# Mutating a minibinder against HslJ

The target is the heat shock protein HslJ from Pedobacter.

Target sequence: MKNLFFAFVIILGLSSCAKELDTATKNNSKWVLTEWPGRIMPTAAQATLNISEGNKIGGKAFCNTYGGNASFNGNSIQFSQLFSTKMFCNELAEAETKFTADLQSVNSGSVAGGKLSLMKDGQVLMVFSKAE

Starting binder sequence: SYYEKYLRDYNLYMYYAAEEKYYFEQAMEVNDILSQGGNLSEEERQRLQQLFQELIQKMDEADEKMDEALARMRRYARLMQ

In silico complex, binder last:
Amino acid sequence: MKNLFFAFVIILGLSSCAKELDTATKNNSKWVLTEWPGRIMPTAAQATLNISEGNKIGGKAFCNTYGGNASFNGNSIQFSQLFSTKMFCNELAEAETKFTADLQSVNSGSVAGGKLSLMKDGQVLMVFSKAE
Amino acid sequence: SYYEKYLRDYNLYMYYAAEEKYYFEQAMEVNDILSQGGNLSEEERQRLQQLFQELIQKMDEADEKMDEALARMRRYARLMQ
């Protein structure tokens, strides 16, 4: 392997997670849940997270819609004042409850390579991919 | 008949679900103003916070009616078997 390969690897590894998180939180951004470790991902619906100006959040929790607020300080994230519609959605009800609970438990996150990772105490709970 | 009672409660459930969605949309609008409201006086902010809480309360009341209708529907469905 040539010396250029070392430099190429170093350059590829220098993504700034704090910088991309800061950009995502200061601009309107839309995210779709794509990885949910330890949970069964429903195939009939999507969970989304929209981050809007003023630290407003909202989206779909598979069936019902939700709104709320976020606090961002470096990589620290706290979601608060979550409110939602509460239609009974049979097969999706368990996933909605778990999504909302996981979202409320988040305390940090990072953005890298078009993915938003939400974490609790350093453990990844959910990974979202940027939507259109 | 139990079928007619089931249909009545299905219609009530859908009515309250639409009402809840209406209040949710208004709560989202008020939350947007509060989140972007650098120009709000303290009095205006307090009134909007109160309105937000009232909208959440109306959503909770609609949820209670939806739960009641759904419970009756489930009972009628069992009695029709």

All structures and outcomes here come from computation, and none has been measured.

## Variant 1: Tyr13 to Arg, Phe24 to Leu

On the binder's first helix, Tyr13 hydrogen-bonds to the backbone of target Phe88, while Phe24 lies against target Thr65, Tyr66, Phe83, Ser84 and Thr85. Replacing both is predicted to destabilize the complex, so the starting design remains the current lead. Arg13 loses the hydrogen bond and Leu24 no longer reaches Tyr66, losses that apparently outweigh a new salt bridge from binder Glu29 to target Lys56.

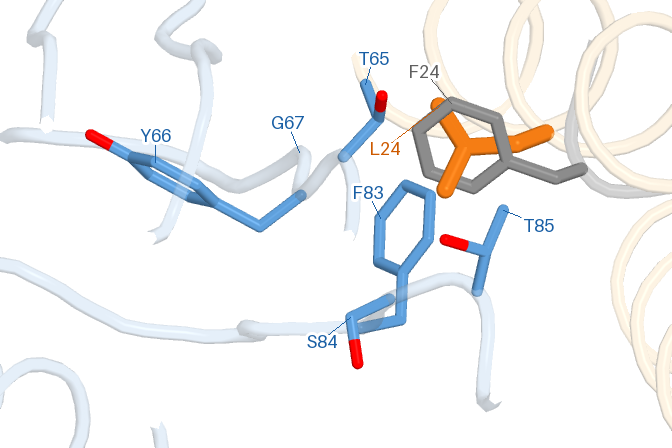
Phe24 to Leu near target Thr65, Tyr66 and Phe83, with the old side chain gray, the new one orange and target residues blue. Only one of the repeated predictions is pictured each time, with dashes for its possible hydrogen bonds; the text follows the consensus of the predictions, so the two can differ.

## Variant 2: Ala27 to Trp, Met28 to Val

Binder Ala27 and Met28 both touch target Phe83, and Met28 also meets target Gly67. This variant is predicted to destabilize the complex severely, and it cannot be placed reliably on the target. Tryptophan may be too large for alanine's space, though valine's poor helix-forming tendency could also matter.

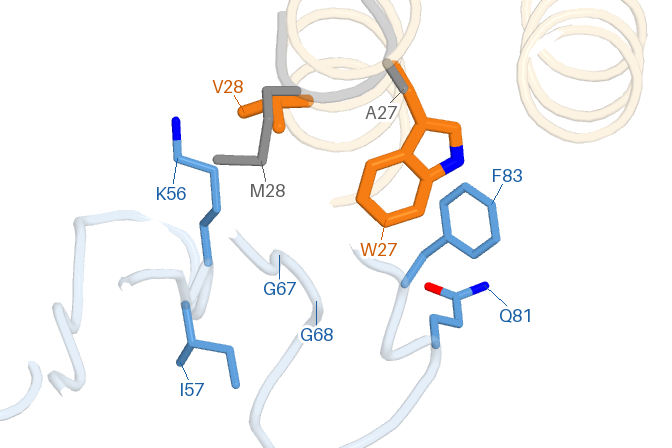
Ala27 to Trp and Met28 to Val near target Gly67 and Phe83.

## Variant 3: Ile56 to Thr, Met59 to Ile, Leu70 to Tyr

On the binder's second helix, Ile56 contacts target Phe83, Met59 grazes target Ser84 and Thr85, and Leu70 rests on target Phe88. The prediction is a large destabilization. Tyr70 keeps its partner, but Thr56 disengages and binder Tyr13 loses its hydrogen bond. A smaller, polar residue at 56 probably covers Phe83 poorly.

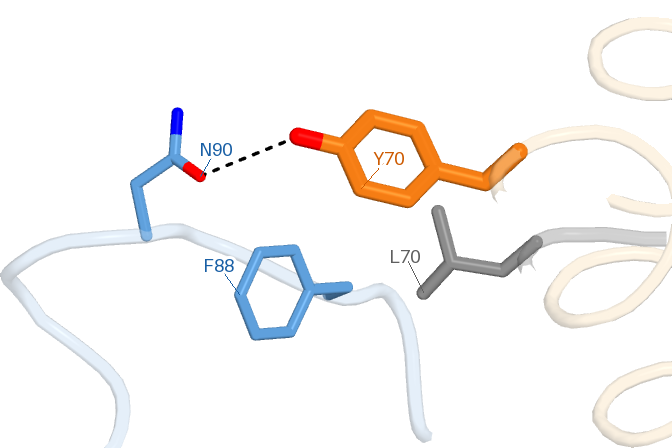
Leu70 to Tyr beside target Phe88 and Asn90.

## Variant 4: Ser35 to Gln, Phe52 to Trp

Binder Ser35 hydrogen-bonds to target Asn69, and Phe52 meets target Phe83. Enlarging both is predicted to destabilize the complex greatly. Yet both interactions survive, and Gln35 adds packing against Asn69, so the contacts do not explain the result.

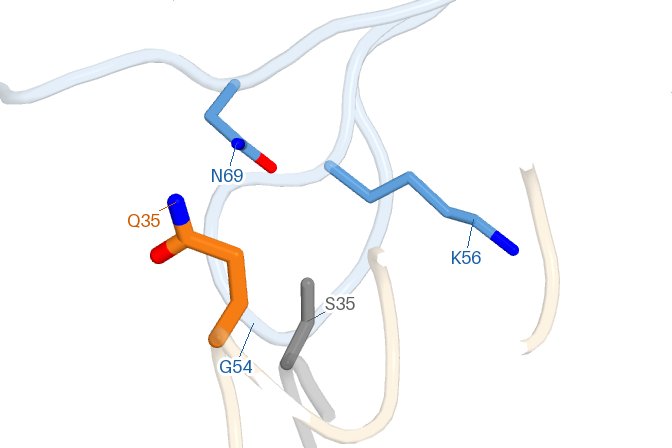
Ser35 to Gln with target Gly54, Lys56 and Asn69.

## Variant 5: Ala27 to Lys, Asn31 to His, Leu70 to Phe

Binder Ala27 sits against target Phe83, Asn31 skims target Gly68, Asn69 and Phe83, and Leu70 touches target Phe88. Together the mutations are predicted to destabilize the complex sharply. No dependable arrangement emerges; forcing a long, charged lysine against Phe83 is one possible cause.

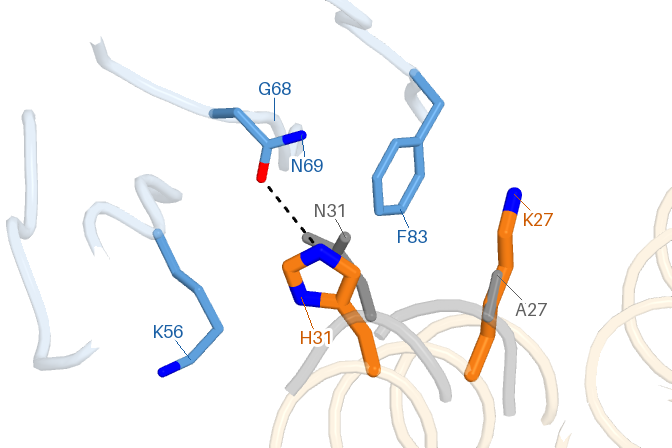
Asn31 to His and Ala27 to Lys near target Asn69 and Phe83.

## Variant 6: Phe24 to Trp, Phe52 to Ile, Arg74 to His

The binder's Phe24 and Phe52 both contact target Phe83, while Arg74 only brushes target Phe88. Strong destabilization is predicted, with the binder's placement uncertain. Enlarging one ring and removing the other may spoil the fit around Phe83.

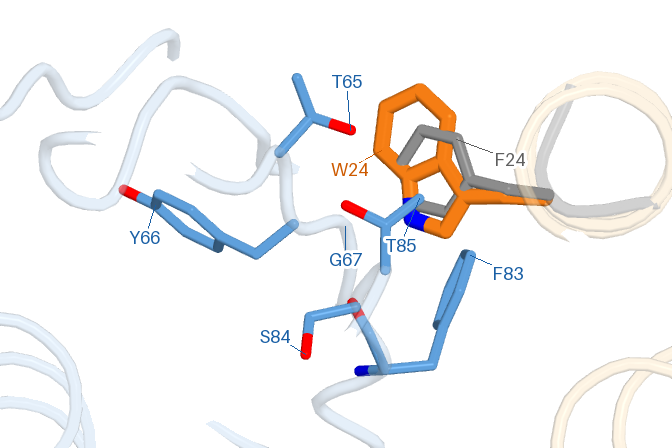
Phe24 to Trp, overlaid on the current lead's pose, near target Tyr66 and Phe83.

## Variant 7: Asn31 to Val, Met66 to Phe

Binder Asn31 lightly touches target Gly68, Asn69 and Phe83, and Met66 leans on target Met87. This pair of mutations is predicted to destabilize the complex markedly. Without a trustworthy bound structure, the contacts cannot say why.

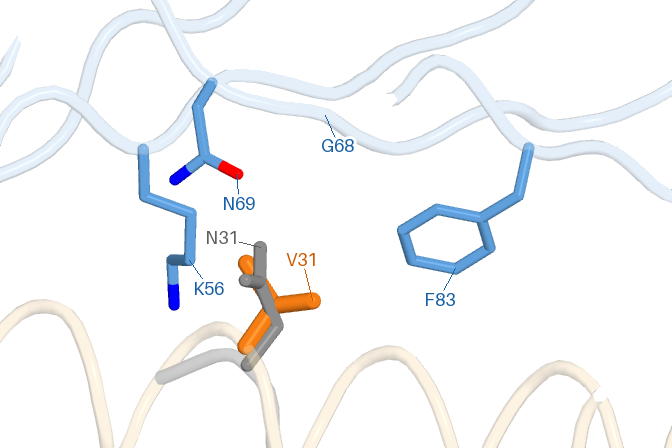
Asn31 to Val, overlaid on the current lead's pose, near target Gly68 and Asn69.

## Variant 8: Asn31 to Thr, Asp60 to Gln

Both binder residues make marginal contact, Asn31 around target Asn69 and Asp60 with target Lys86. The variant is predicted to leave stability essentially unchanged and is not carried forward. Thr31 settles against target Phe83 while binder Ser35 loses its hydrogen bond to Asn69, changes that may cancel.

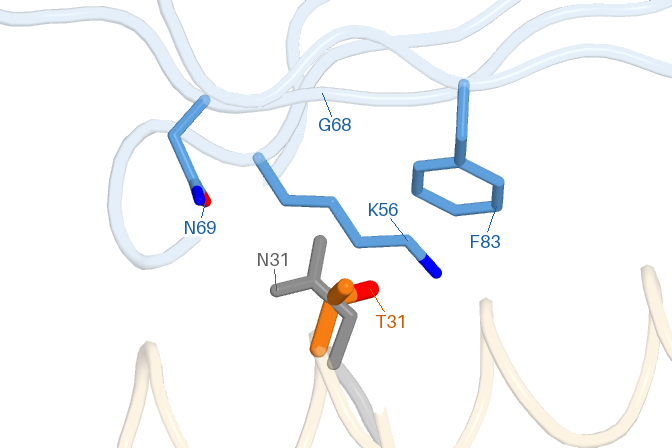
Asn31 to Thr beside target Asn69 and Phe83.

## Variant 9: Glu20 to Tyr, Asp63 to Thr, Met66 to Tyr

These binder positions face one target loop. Glu20 touches its Thr85 and hydrogen-bonds to its Lys86 backbone, Asp63 meets Lys86, and Met66 meets Met87. Changing all three is predicted to destabilize the complex heavily, leaving no reliable binding mode. Bulky rings may crowd the loop, and removing acids may lessen attraction to Lys86.

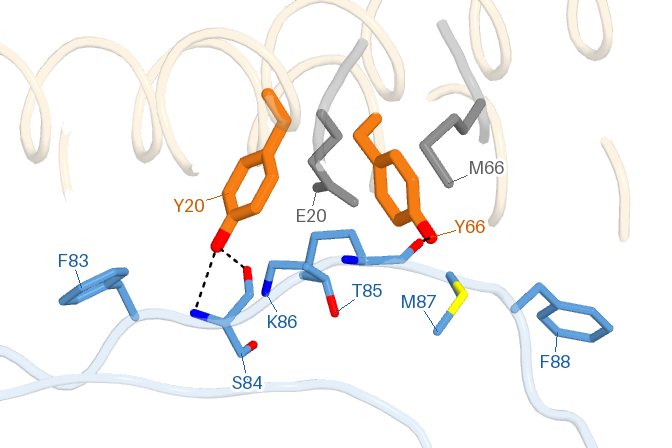
Glu20 to Tyr and Met66 to Tyr along target Thr85, Lys86 and Met87.

## Variant 10: Ala17 to Tyr, Ala62 to Leu

Binder Ala17 scarcely reaches target Met87, and Ala62 has no consistent target partner. These mutations are predicted to stabilize the complex, and the variant becomes the current lead. Tyr17 now presses against Met87, joined by binder Tyr13 and Met14. Aromatic rings pair well with methionine's polarizable sulfur, which plausibly explains the gain. Leu62 stays off the target but could help within the binder.

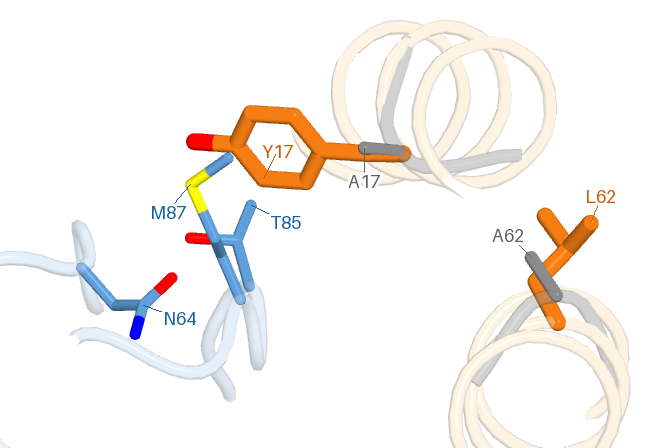
Ala17 to Tyr and Ala62 to Leu, with target Asn64, Thr85 and Met87.

## Variant 11: Tyr17 to Ala, Asn31 to Tyr

In the current lead, Tyr17 covers target Met87, and Asn31 now hydrogen-bonds to target Asn69 and the Gly68 backbone while touching Phe83. A large destabilization is predicted. Tyr31 spreads across that patch and hydrogen-bonds to target Gln81, but asparagine's bonds vanish and Ala17 hardly reaches Met87. Binder Met14, Ala27 and Ser35 also lose contacts, so the new ring probably cannot repay the losses.

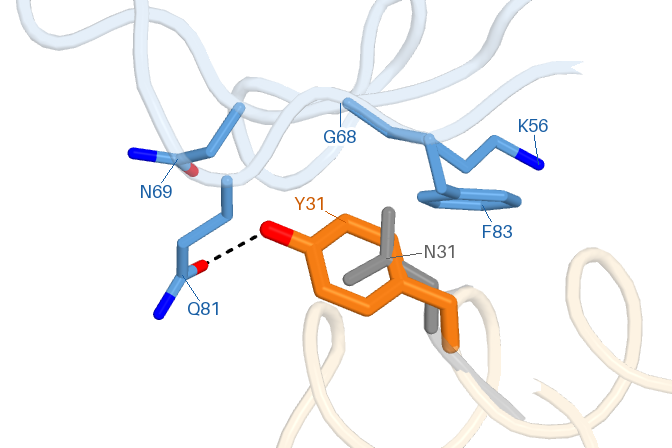
Asn31 to Tyr among target Lys56, Asn69, Gln81 and Phe83.

## Variant 12: Tyr17 to Ala, Glu19 to Ile, Asn31 to Phe

Binder Tyr17 rests on target Met87 and Asn31 bonds to target Gly68 and Asn69, whereas Glu19 has no lasting target contact. The combination is predicted to destabilize the complex. Ala17 still meets Met87, but binder Tyr13 and Met14 let go of it. Phe31 makes broad contact without hydrogen bonds, again suggesting that bulk here does not offset what is lost.

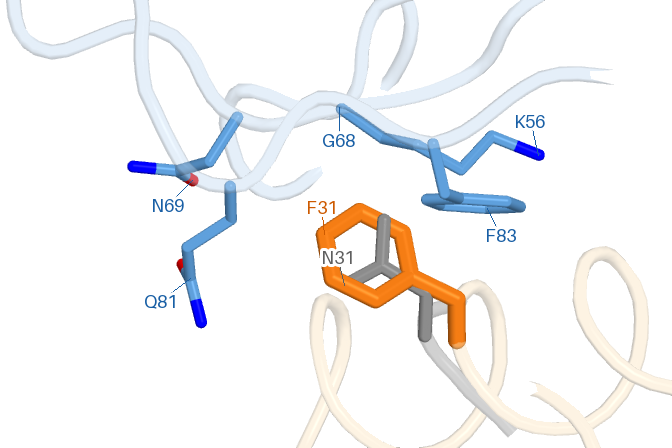
Asn31 to Phe among target Lys56, Gly68, Asn69 and Phe83.

## Variant 13: Glu20 to Asn, Asp32 to Glu

Binder Glu20 engages target Thr85 and the Lys86 backbone, while Asp32 forms a salt bridge with target Lys56. The changes are predicted to destabilize the complex substantially. The binder's position is too uncertain to read new contacts or to blame either mutation alone.

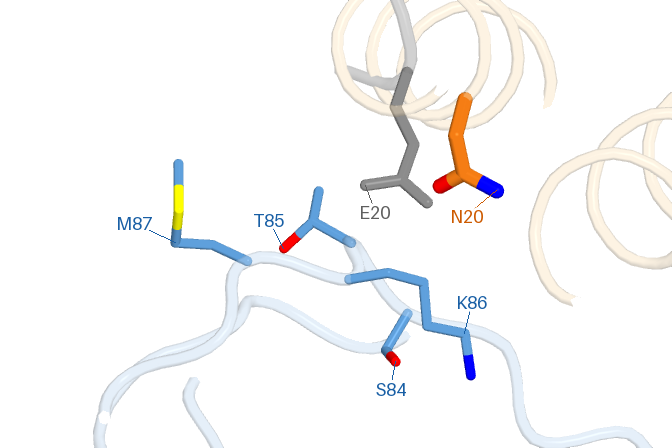
Glu20 to Asn beside target Ser84, Thr85 and Lys86.

## Variant 14: Glu20 to Asn, Met59 to Leu, Asp60 to Gln

Binder Glu20 bonds to the target's Lys86 backbone, Met59 grazes target Ser84 and Thr85, and Asp60 has no stable partner. This variant is predicted to stabilize the complex, and all three mutations enter the current lead.

Asn20 hydrogen-bonds to the backbone at Ser84 and Lys86, likely helped by an amide's ability to both donate and accept. Leu59 joins the cluster around target Phe83. Binder Tyr13 moves its hydrogen bond from target Phe88 to Lys86, and its packing from Met87 to Phe88. Since variant 13 also contains Asn20, the accompanying mutations appear to matter greatly.

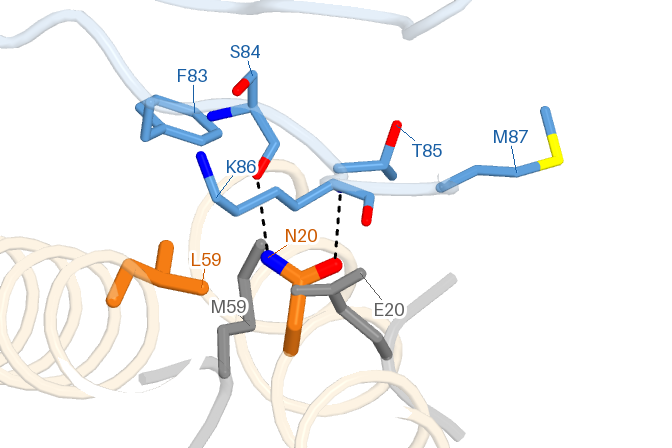
Glu20 to Asn and Met59 to Leu near target Phe83, Ser84 and Lys86.

## Variant 15: Asn20 to Met, Ala27 to Glu, Asp63 to Glu

Binder Asn20 bonds to the target loop's backbone, Ala27 touches target Phe83, and Asp63 touches target Lys86. Severe destabilization is predicted, and no credible docking results. Methionine cannot reproduce the amide's hydrogen bonds, and glutamate may put unwelcome size and charge beside Phe83.

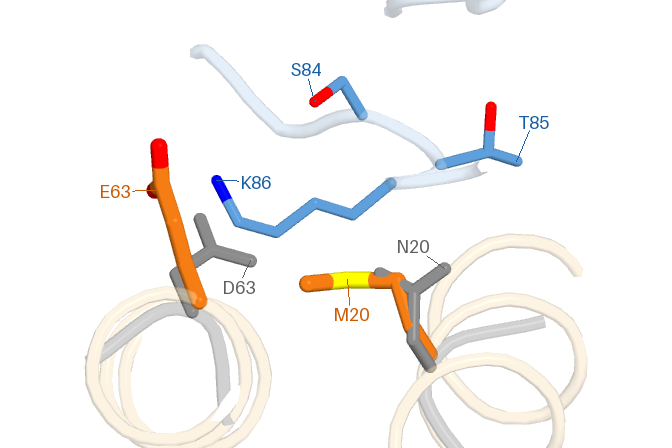
Asn20 to Met and Asp63 to Glu, overlaid on the current lead's pose, near target Ser84, Thr85 and Lys86.

## Variant 16: Tyr17 to Ala, Gln36 to Asn

Binder Tyr17 now spans target Lys86 and Met87, and Gln36 reaches target Glu53. Shortening both is predicted to destabilize the complex. Each keeps only a glancing contact, and binder Gln53 and Ile56 release target Gln81. Every return to Ala17 fares poorly, which supports a role for the ring, though that mutation never appears alone.

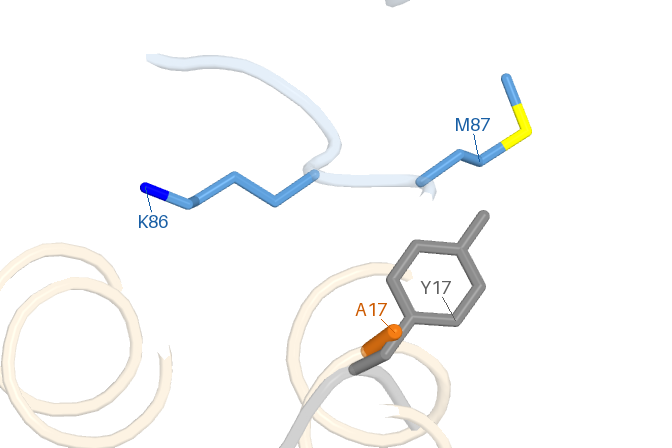
Tyr17 to Ala beside target Lys86 and Met87.

## Variant 17: Lys21 to Leu, Leu70 to Glu

Binder Lys21 makes no persistent target contact, while Leu70 lies against target Phe88. The mutations are predicted to stabilize the complex, and both join the current lead. Leu21 gains contact with target Thr85, whose methyl group probably suits a nonpolar neighbor. Glu70 still touches Phe88, perhaps through its methylene groups. Either mutation could supply the benefit.

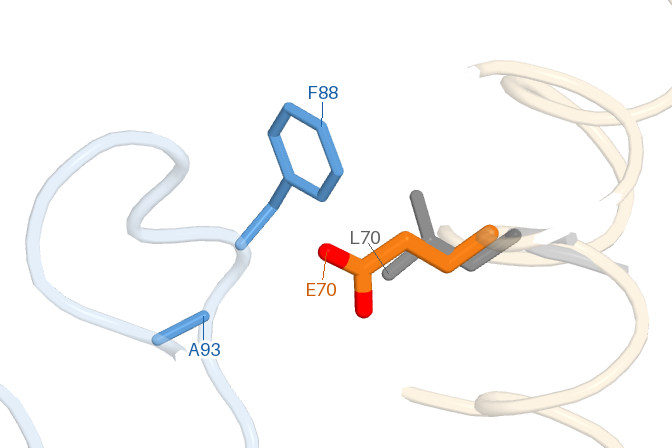
Leu70 to Glu with target Phe88 and Ala93.

## Variant 18: Phe24 to Met, Gln53 to Asn

Binder Phe24 bridges the target strand at Thr65 and Tyr66 and the loop from Phe83 to Thr85, while Gln53 hydrogen-bonds to target Gln81. This variant is predicted to destabilize the complex strongly. Asn53 keeps the bond, but Met24 loses Thr85 and binder Ile56 loses Gln81. A flexible chain may fill the site at 24 less well than a flat ring.

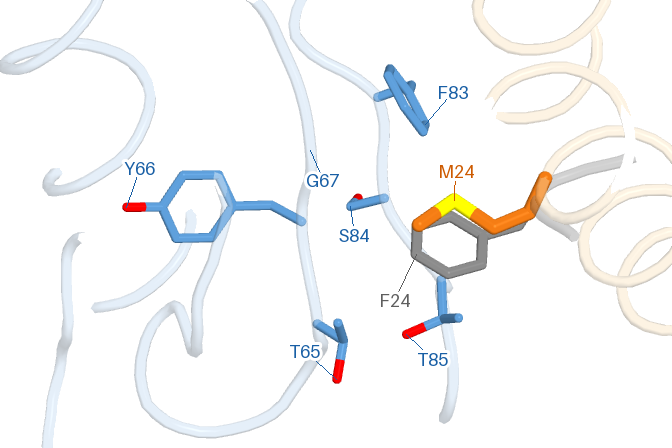
Phe24 to Met among target Thr65, Tyr66, Phe83 and Thr85.

## Variant 19: Tyr13 to Asp, Asp32 to Glu

Binder Tyr13 bonds to the target's Lys86 backbone and touches Phe88, while Asp32 sits against target Lys56 in a salt bridge. The replacements are predicted to destabilize the complex. Glu32 retains the salt bridge without the packing, and Asp13 loses hold of the target, probably because it is too short.

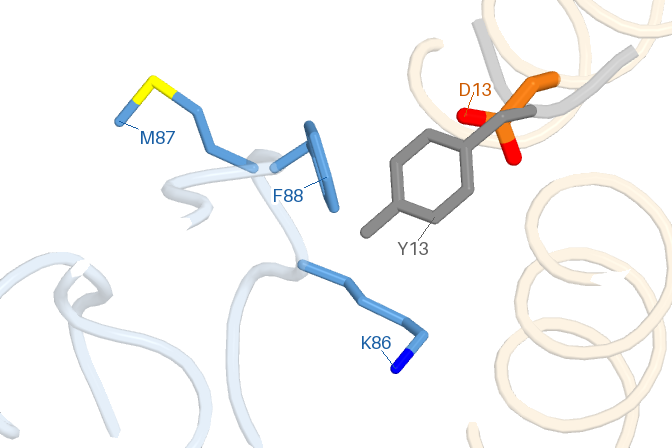
Tyr13 to Asp near target Lys86, Met87 and Phe88.

## The final design

The best design is variant 17, predicted to form a far more stable complex than the start, with a confidently modelled interface. It carries Ala17 to Tyr, Glu20 to Asn, Lys21 to Leu, Met59 to Leu, Asp60 to Gln, Ala62 to Leu and Leu70 to Glu.

Final binder sequence: SYYEKYLRDYNLYMYYYAENLYYFEQAMEVNDILSQGGNLSEEERQRLQQLFQELIQKLQELDEKMDEAEARMRRYARLMQ

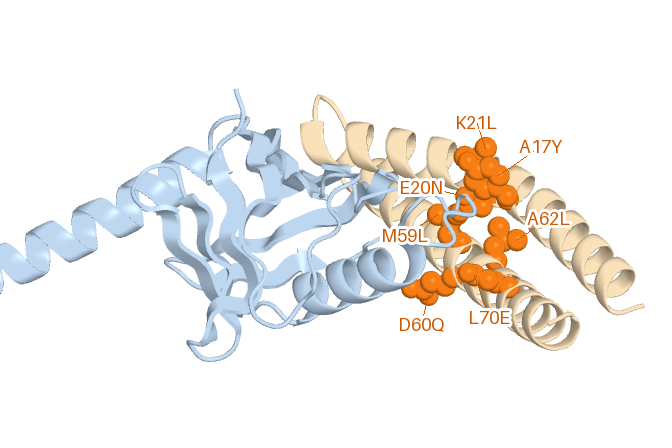
The final complex, with the target pale blue, the binder pale orange and mutated side chains as orange spheres.

## What HslJ wants from a binder

The predictions favor a hydrophobic enclosure for target Phe83, built from binder Phe24, Ala27, Met28, Phe52, Ile56 and Leu59. Along the target loop from Ser84 to Phe88, they favor backbone hydrogen bonds from binder Tyr13 and Asn20, an aromatic ring at 17 and a nonpolar side chain at 21. Polar binder residues complete the modelled interface: Asn31 bonds to target Gly68 and Asn69, Gln53 bonds to target Gln81, and Asp32 and Asp67 pair with target Lys56 and Lys86, respectively.

The predictions disfavor replacing binder Phe24 or the tyrosines at 13 and 17, putting large or charged residues at 27, and placing rings at 31. Because every variant combines mutations, these preferences remain inferences, and a substitution can fare differently with different partners.